The target is a LACTB2 winged helix domain-containing protein from Trichinella, or possibly one domain of it: MGSTTVFEDLDSYMKSLKKLQSLAPDLIYPGHGSPIYDAVKRIQRYIDHRQRRENQIFNVLSQSKLPLTPMDIVQKIYNETPAMLHRAASINVLQHLEKLQKLGKTKKKDGKWKACV

Our starting binder is a nanobody: QVQLVESGGGPVEAGGSLRLSCAASGRTFSIKYMAWFRQAPGKEREFLSVLDWSSGESSIADSVKGRFTMSRDPAKITVYLQMNGLKPEDTAVYYCAAIDDTEMVGELKDENFDDWGQGTQVTVSS

Co-folded model of the target and the binder:
């Protein structure tokens, strides 16, 4: 159940890259194919996308009258995604729910989740 | 980090068939999904299919369902696109792509895939 560490590692890595870039700008040559610039941009895109998904998950849960499983949430958020991807999506949803639980925003009982309002 | 090389394109008559291949090398252990896209002249890249590397399951876009299928050979670290009943409107450059993140692939947009091949031309004559 340590899967939230992966997301937190990326966020921490991104902060470290931005700090390095600000402290040593001569090592970064924008527009010249810098590997550090490209990596920062790609990681920022991942972080932003994951944050949007987390917000969607919390909103679905907050609007539900009943506790939901990760797959219940997938059915609402990933309705345009091929069904073959839904099992992997439920794992990602669980990771977000566990992060939100550590923040006090969700609770789990018997495999179902609800928002802490 | 992952190198992708497409092959198997070329000229083909309408109604004909082609099988495209995309061989992966490099840091291939990170691949979770592989996909096929195509780009006709003057158009945006169009999603065609995606394959879950671990299971071999695939999904085909509605526009080519029934004519195209996707498969893999894990020993060769290769995916295939079998194209049947080809039409002149299938003329395009066909690209292979790979990604290691399920959240990003969920929208099936070209901007969400990290690694790309150089493409292979398919030209369908009437």
């Amino acid at each position: 159940m340590g899967s939230t560490t992966v997301f937190e590692d990326l966020d921490s890595y991104m902060k470290s890259l931005k700090k390095l870039q600000s402290l040593a700008p001569d090592l970064i040559y924008p527009g010249h194919g810098s590997p550090i610039y490209d990596a920062v941009k790609r990681i920022q895109r991942y972080i932003d996308h994951r944050q949007r998904r987390e917000n969607q998950i919390f909103n679905v849960l907050s609007q539900s009258k009943l506790p939901l499983t990760p797959m219940d949430i997938v059915q609402k958020i990933y309705n345009e995604t091929p069904a073959m991807l839904h099992r992997a999506a439920s794992i990602n949803v669980l990771q977000h729910l566990e992060k939100l639980q550590k923040l006090g925003k969700t609770k789990k009982k018997d495999g179902k989740w609800k928002a802490c309002v | 980090q992952v190198q992708l090389v497409e092959s198997g394109g070329g000229p083909v008559e309408a109604g004909g068939s082609l099988r495209l291949s995309c061989a992966a090398s490099g840091r291939t252990f990170s691949i979770k999904y592989m996909a096929w896209f195509r780009q006709a002249p003057g158009k945006e890249r169009e999603f065609l299919s995606v394959l879950d590397w671990s299971s071999g399951e695939s999904s085909i876009a509605d526009s080519v369902k029934g004519r195209f299928t996707m498969s893999r050979d894990p020993a060769k670290i290769t995916v295939y696109l079998q194209m049947n009943g080809l039409k002149p409107e299938d003329t395009a450059v066909y690209y292979c792509a790979a990604i290691d993140d399920t959240e990003m692939v969920g929208e099936l947009k070209d901007e969400n895939f990290d690694d790309w091949g150089q493409g292979t031309q398919v030209t369908v004559s009437s």

We number each chain sequentially, without an antibody numbering scheme. Every structure and binding effect here is computed, and none has been measured.

The site is mostly helical. One side offers the target's basic Arg45, Arg50 and Arg53, along with Tyr46 and His49. The other offers the nonpolar Pro82, Met84, Leu85 and Ala88. The binder's CDR3 spans both, while CDR1 and CDR2 meet the nonpolar side.

## Variant 1: E57W, E103Y, M104T

The binder's Glu57 lies against the target's Met84, Glu103 meets Arg50, Arg53, Asn92 and His96, and Met104 rests on Tyr46 and His49. Replacing all three gives a variant that is predicted to bind less strongly. It has no reliable placement, so we cannot read new contacts or single out a cause.

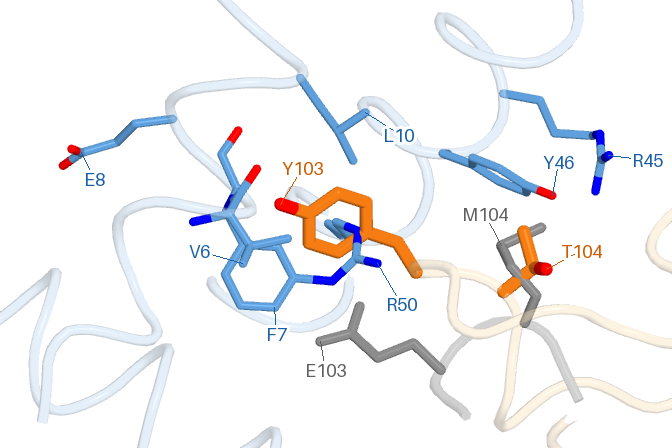
E103Y and M104T laid onto the earlier pose near Arg45, Tyr46 and Arg50, with old side chains gray, new ones orange and target residues blue. The close-ups each come from a single predicted structure, whose polar contacts are dashed; the discussion ignores those that don't recur across predictions.

## Variant 2: D100K

Back in the starting design, this reverses the charge of Asp100, which has no consistent target contact. Engagement with the target likely remains steady. Lysine finds no partner either, which may explain the tolerance.

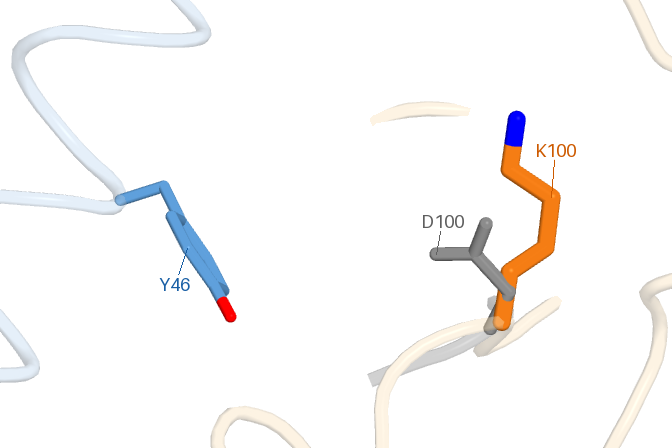
D100K beside the target's Tyr46.

## Variant 3: Y33F, S59A, D101N

The binder's Tyr33 touches the target's Leu85, Ser59 touches Pro82 and Met84, and Asp101 grazes Tyr46 and Arg50. With these substitutions, the binder likely ranks alongside the best design so far. Phe33 and Ala59 keep the same partners, suggesting that neither hydroxyl is needed, and Asn101 still grazes Tyr46.

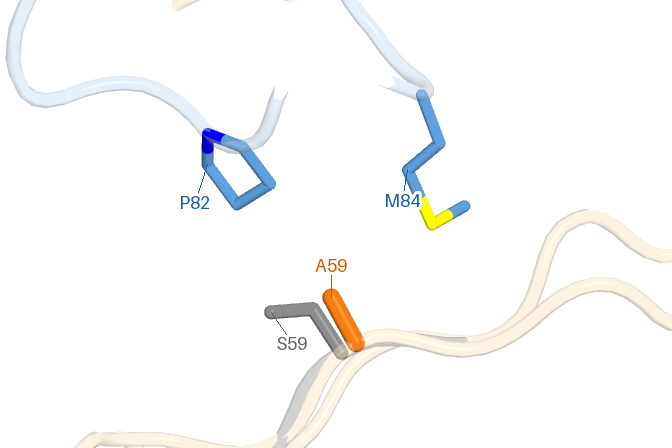
S59A with the target's Pro82 and Met84.

## Variant 4: D52S

Asp52, in CDR2, only brushes the target's Met84. Under D52S, the interface is predicted to become neither stronger nor weaker. Serine makes the same marginal contact, so the acid seems to contribute little.

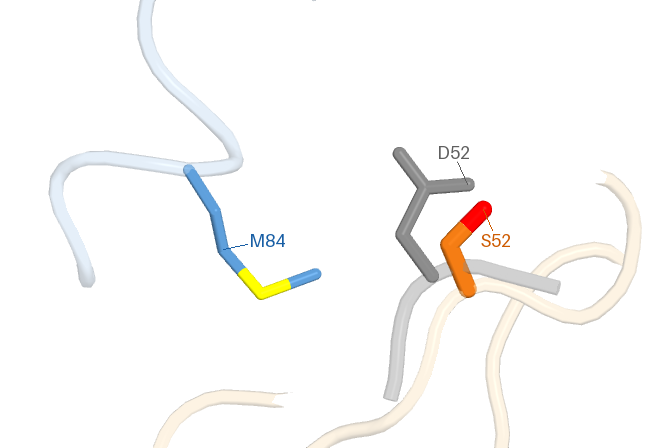
D52S near the target's Met84.

## Variant 5: D52I, S59L, E107H

Here the binder's Asp52 and Ser59, both near the target's Met84, become hydrophobic. Glu107, only loosely touching His49 and Arg53, becomes histidine. Binding is expected to be comparable. Ile52 reaches Met84 and Leu85, Leu59 keeps serine's partners, and His107 hydrogen-bonds to His49. Why the added contacts bring no gain is unclear.

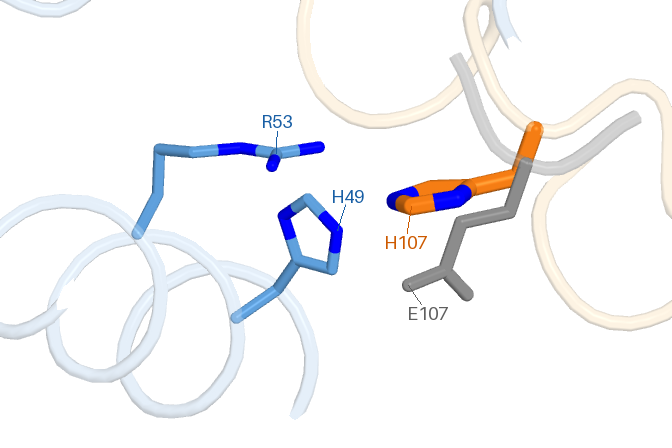
E107H with the target's His49 and Arg53.

## Variant 6: D52M, G106A, D114Q

Asp52 skims the target's Met84, the backbone of Gly106 hydrogen-bonds to Thr81, and Asp114 forms a salt bridge with Arg45. This variant is predicted to bind about as strongly. The pose shifts: Ala106 trades the hydrogen bond for contact with Ala88 and Ala89, Gln114 disengages, and Met52 stays marginal. Gains and losses may cancel.

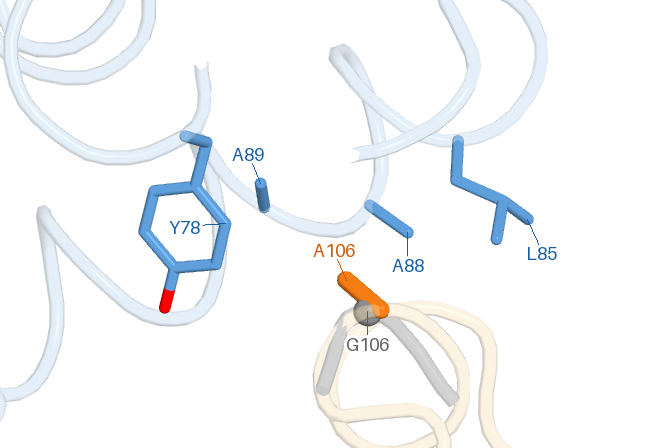
G106A near the target's Tyr78, Leu85, Ala88 and Ala89, with the old binder laid onto the new pose.

## Variant 7: S58T, T102N, E107D

The binder's Ser58 grazes the target's Met84, Thr102 rests on Ala88, and Glu107 sits loosely by His49 and Arg53. With all three replaced, engagement likely intensifies, and we carry this variant forward as the best design so far.

Asp107 hydrogen-bonds to His49 and forms a salt bridge with Arg53. Asn102 keeps Ala88 and adds a backbone hydrogen bond to Asn92, while Thr58 remains peripheral. The shorter acid may position its charge better, though no substitution here is tested alone.

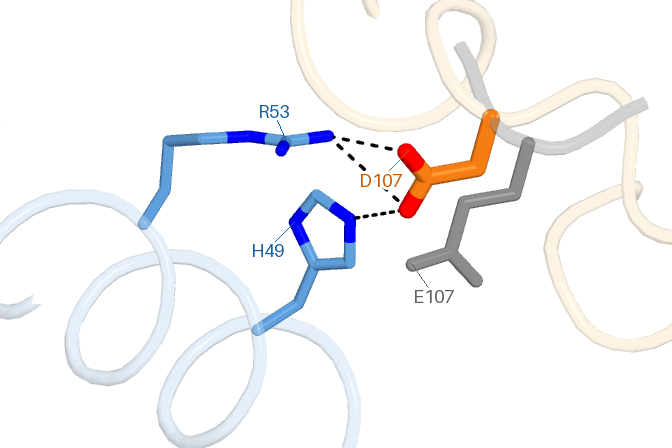
E107D with the target's His49 and Arg53.

## Variant 8: L108A

In this new background, the binder's Leu108 covers the target's Pro82 and Leu85. With L108A, the binder likely ranks below the best design so far. Alanine loses both contacts, and Asn102 loses its bond to Asn92. Leucine's bulk probably both buries nonpolar surface and steadies CDR3.

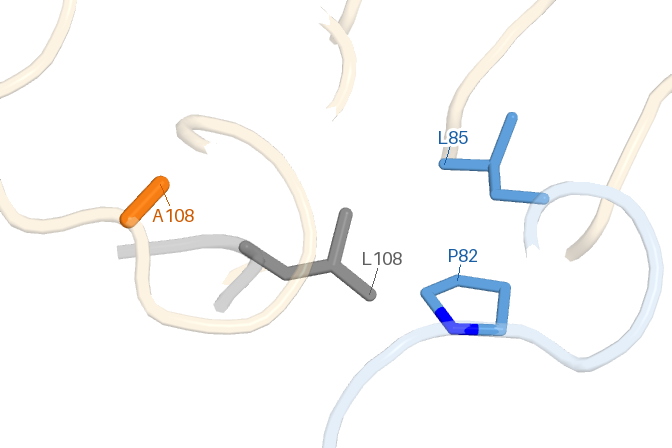
L108A with the target's Pro82 and Leu85.

## Variant 9: M104H

Met104 lies against the target's Tyr46 and His49. Under M104H, the interface is expected to weaken. No dependable pose emerges, but a rigid, polar ring may fit these aromatic neighbours less well than flexible methionine.

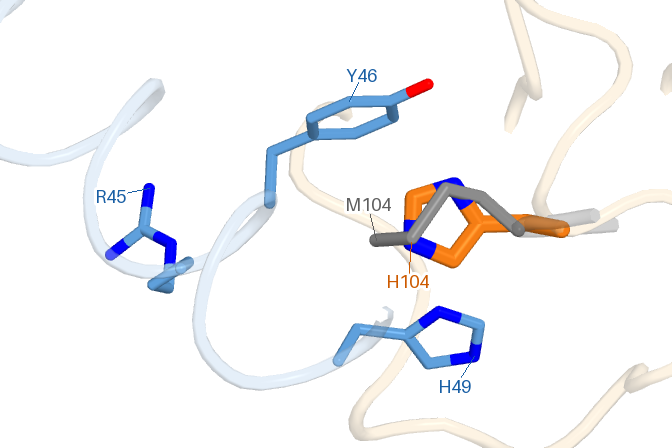
M104H near the target's Arg45, Tyr46 and His49.

## Variant 10: L51M, E103L, L108I

Leu51 brushes the target's Met84, and Leu108 covers Pro82 and Leu85. Glu103 forms a salt bridge with Arg50 and a hydrogen bond with His96. If all three change, binding is expected to be poorer.

Met51 and Ile108 keep their predecessors' contacts. Leu103 touches Phe7, Leu10 and Arg50 but cannot pair with a charge, and the binder's Asp101 also loses its bridge to Arg50. Those lost charge pairs are a plausible cause.

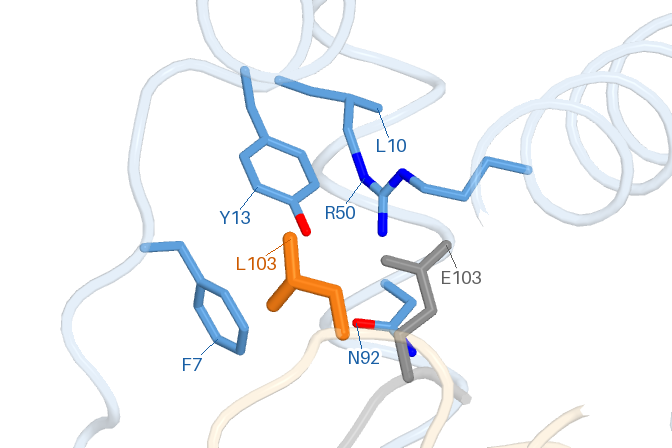
E103L near the target's Phe7, Leu10, Arg50 and Asn92, with the old binder laid onto the new pose.

## Variant 11: D100Q, D101S, G106I

The binder's Asp100 grazes the target's Tyr46, Asp101 pairs with Arg50, and Gly106 bonds to Thr81 through its backbone. This variant is predicted to bind less strongly. Ile106 keeps that bond and adds contact with Tyr78 and Ala89. But Gln100 has no partner, and neither Ser101 nor Glu103 pairs with Arg50. The lost electrostatics may outweigh the added packing.

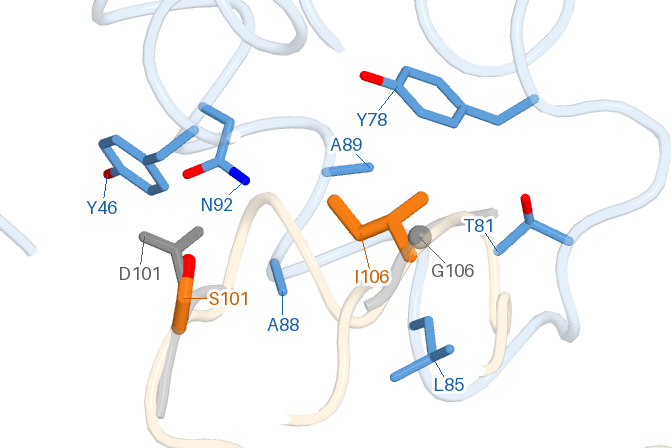
G106I and D101S among the target's Tyr46, Tyr78, Thr81 and Ala89.

## Variant 12: E57R, S59I, D114G

Glu57 and Ser59 touch the target's Met84, with Ser59 also on Pro82. Asp114 now pairs with Arg42 and hydrogen-bonds to Tyr46. With these substitutions, engagement likely fades sharply. The pose is too uncertain to read, but removing acids and adding arginine may suit this basic site poorly.

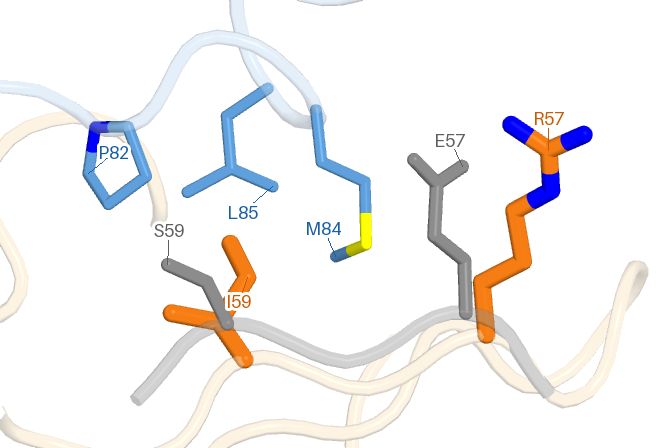
S59I and E57R near the target's Pro82, Met84 and Leu85.

## Variant 13: Y33M, S59K, D100K

The binder's Tyr33 meets the target's Leu85, Ser59 meets Pro82 and Met84, and Asp100 skims Tyr46. With these replaced, the binder likely ranks far below the best design so far, and it cannot be placed reliably. D100K alone appears neutral in the starting design, so suspicion falls on the lost aromatic ring, lysine against a nonpolar patch, or the accumulated positive charge.

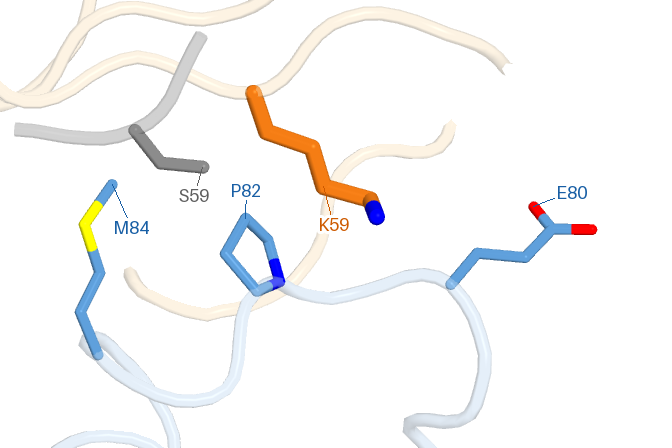
S59K with the target's Glu80, Pro82 and Met84.

## Variant 14: G106M

Gly106 offers the target's Thr81 a backbone hydrogen bond and has no side chain. Under G106M, the interface is predicted to become far stronger, and this is now the best design so far.

Methionine keeps the bond and nestles among Tyr78, Thr81, Leu85, Ala88 and Ala89. The binder's Glu103 also switches its salt bridge from Arg50 to Arg53 and hydrogen-bonds to Tyr78. Methionine probably fills a hollow that glycine leaves empty. Alanine may be too short and isoleucine too branched, though both come with other substitutions that could mask a benefit.

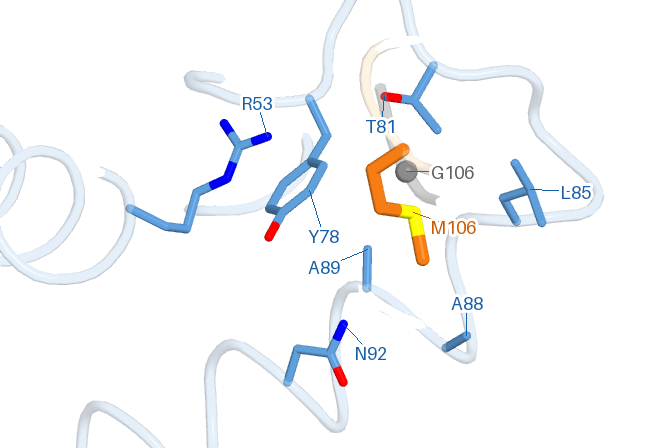
G106M among the target's Tyr78, Thr81, Leu85, Ala88 and Ala89.

## Variant 15: E57V, D100N, E103I

With Met106 in place, Glu57 still touches the target's Met84, and Asp100 now bonds to Arg42 and Tyr46. Glu103 pairs with Arg53 and hydrogen-bonds to Tyr78 and Asn92. If all three are replaced, binding is expected to be much poorer. No trustworthy pose remains, and the loss of acids facing arginines is a plausible reason.

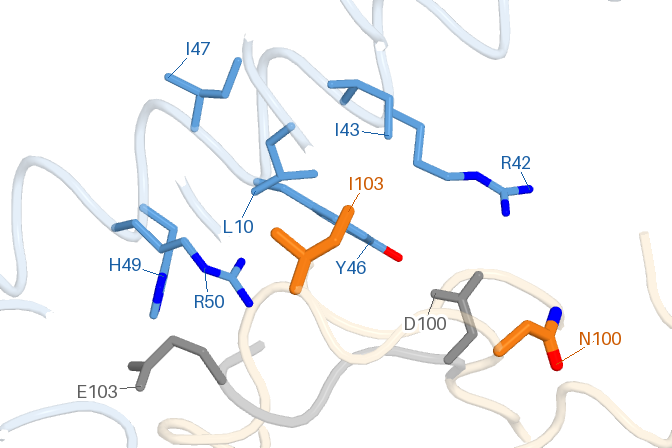
E103I and D100N laid onto the earlier pose near the target's Arg42, Tyr46, His49 and Arg50.

## Variant 16: N102Y, L108I, D114W

Asn102 makes a backbone hydrogen bond to the target's Asn92, and Leu108 touches Pro82. Asp114 bridges Arg42 and Arg45 and bonds to Tyr46. This variant is predicted to bind far less strongly. Ile108 keeps its contact, but Tyr102 loses the Asn92 bond, and Trp114 lies against the arginines without balancing their charge. Either loss could contribute.

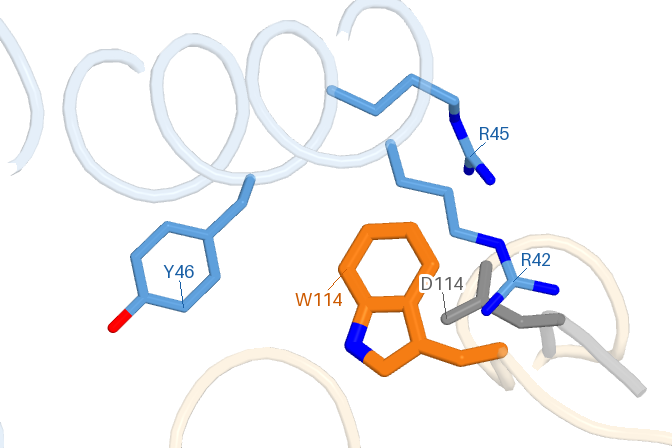
D114W with the target's Arg42, Arg45 and Tyr46.

## What this target wants

The best design overall is variant 14, which carries S58T, T102N, G106M and E107D and is predicted to bind far better than the start: QVQLVESGGGPVEAGGSLRLSCAASGRTFSIKYMAWFRQAPGKEREFLSVLDWSSGETSIADSVKGRFTMSRDPAKITVYLQMNGLKPEDTAVYYCAAIDDNEMVMDLKDENFDDWGQGTQVTVSS

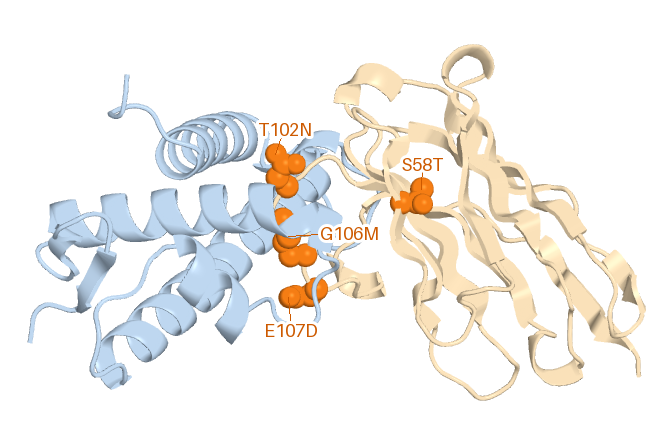
The final complex, with the target pale blue, the binder pale orange and side chains that differ from the start as orange spheres.

The predictions favor a CDR3 that combines nonpolar packing with well-placed acids. The clearest evidence comes from single substitutions: methionine at 106 to fill the hollow by the target's Tyr78 and Ala89, methionine at 104 against Tyr46 and His49, and a bulky nonpolar residue such as leucine at 108 over Pro82.

On the basic side, they favor Asp100 and Asp114 facing the target's Arg42, with Asp114 also reaching Arg45, then Asp101 facing Arg50, and Glu103 and Asp107 facing Arg53. Asn102 adds a backbone bond to Asn92. This evidence comes mostly from combined substitutions, so the individual contributions are less certain.

Outside CDR3, an aromatic residue at 33 and the original Glu57 are the cautious choices. Position 52 appears permissive, and 59 accepts alanine or leucine, at least in the starting design. The predictions argue against shrinking Leu108, putting histidine at 104, piling on positive charge, or trading paired acids for hydrophobic bulk.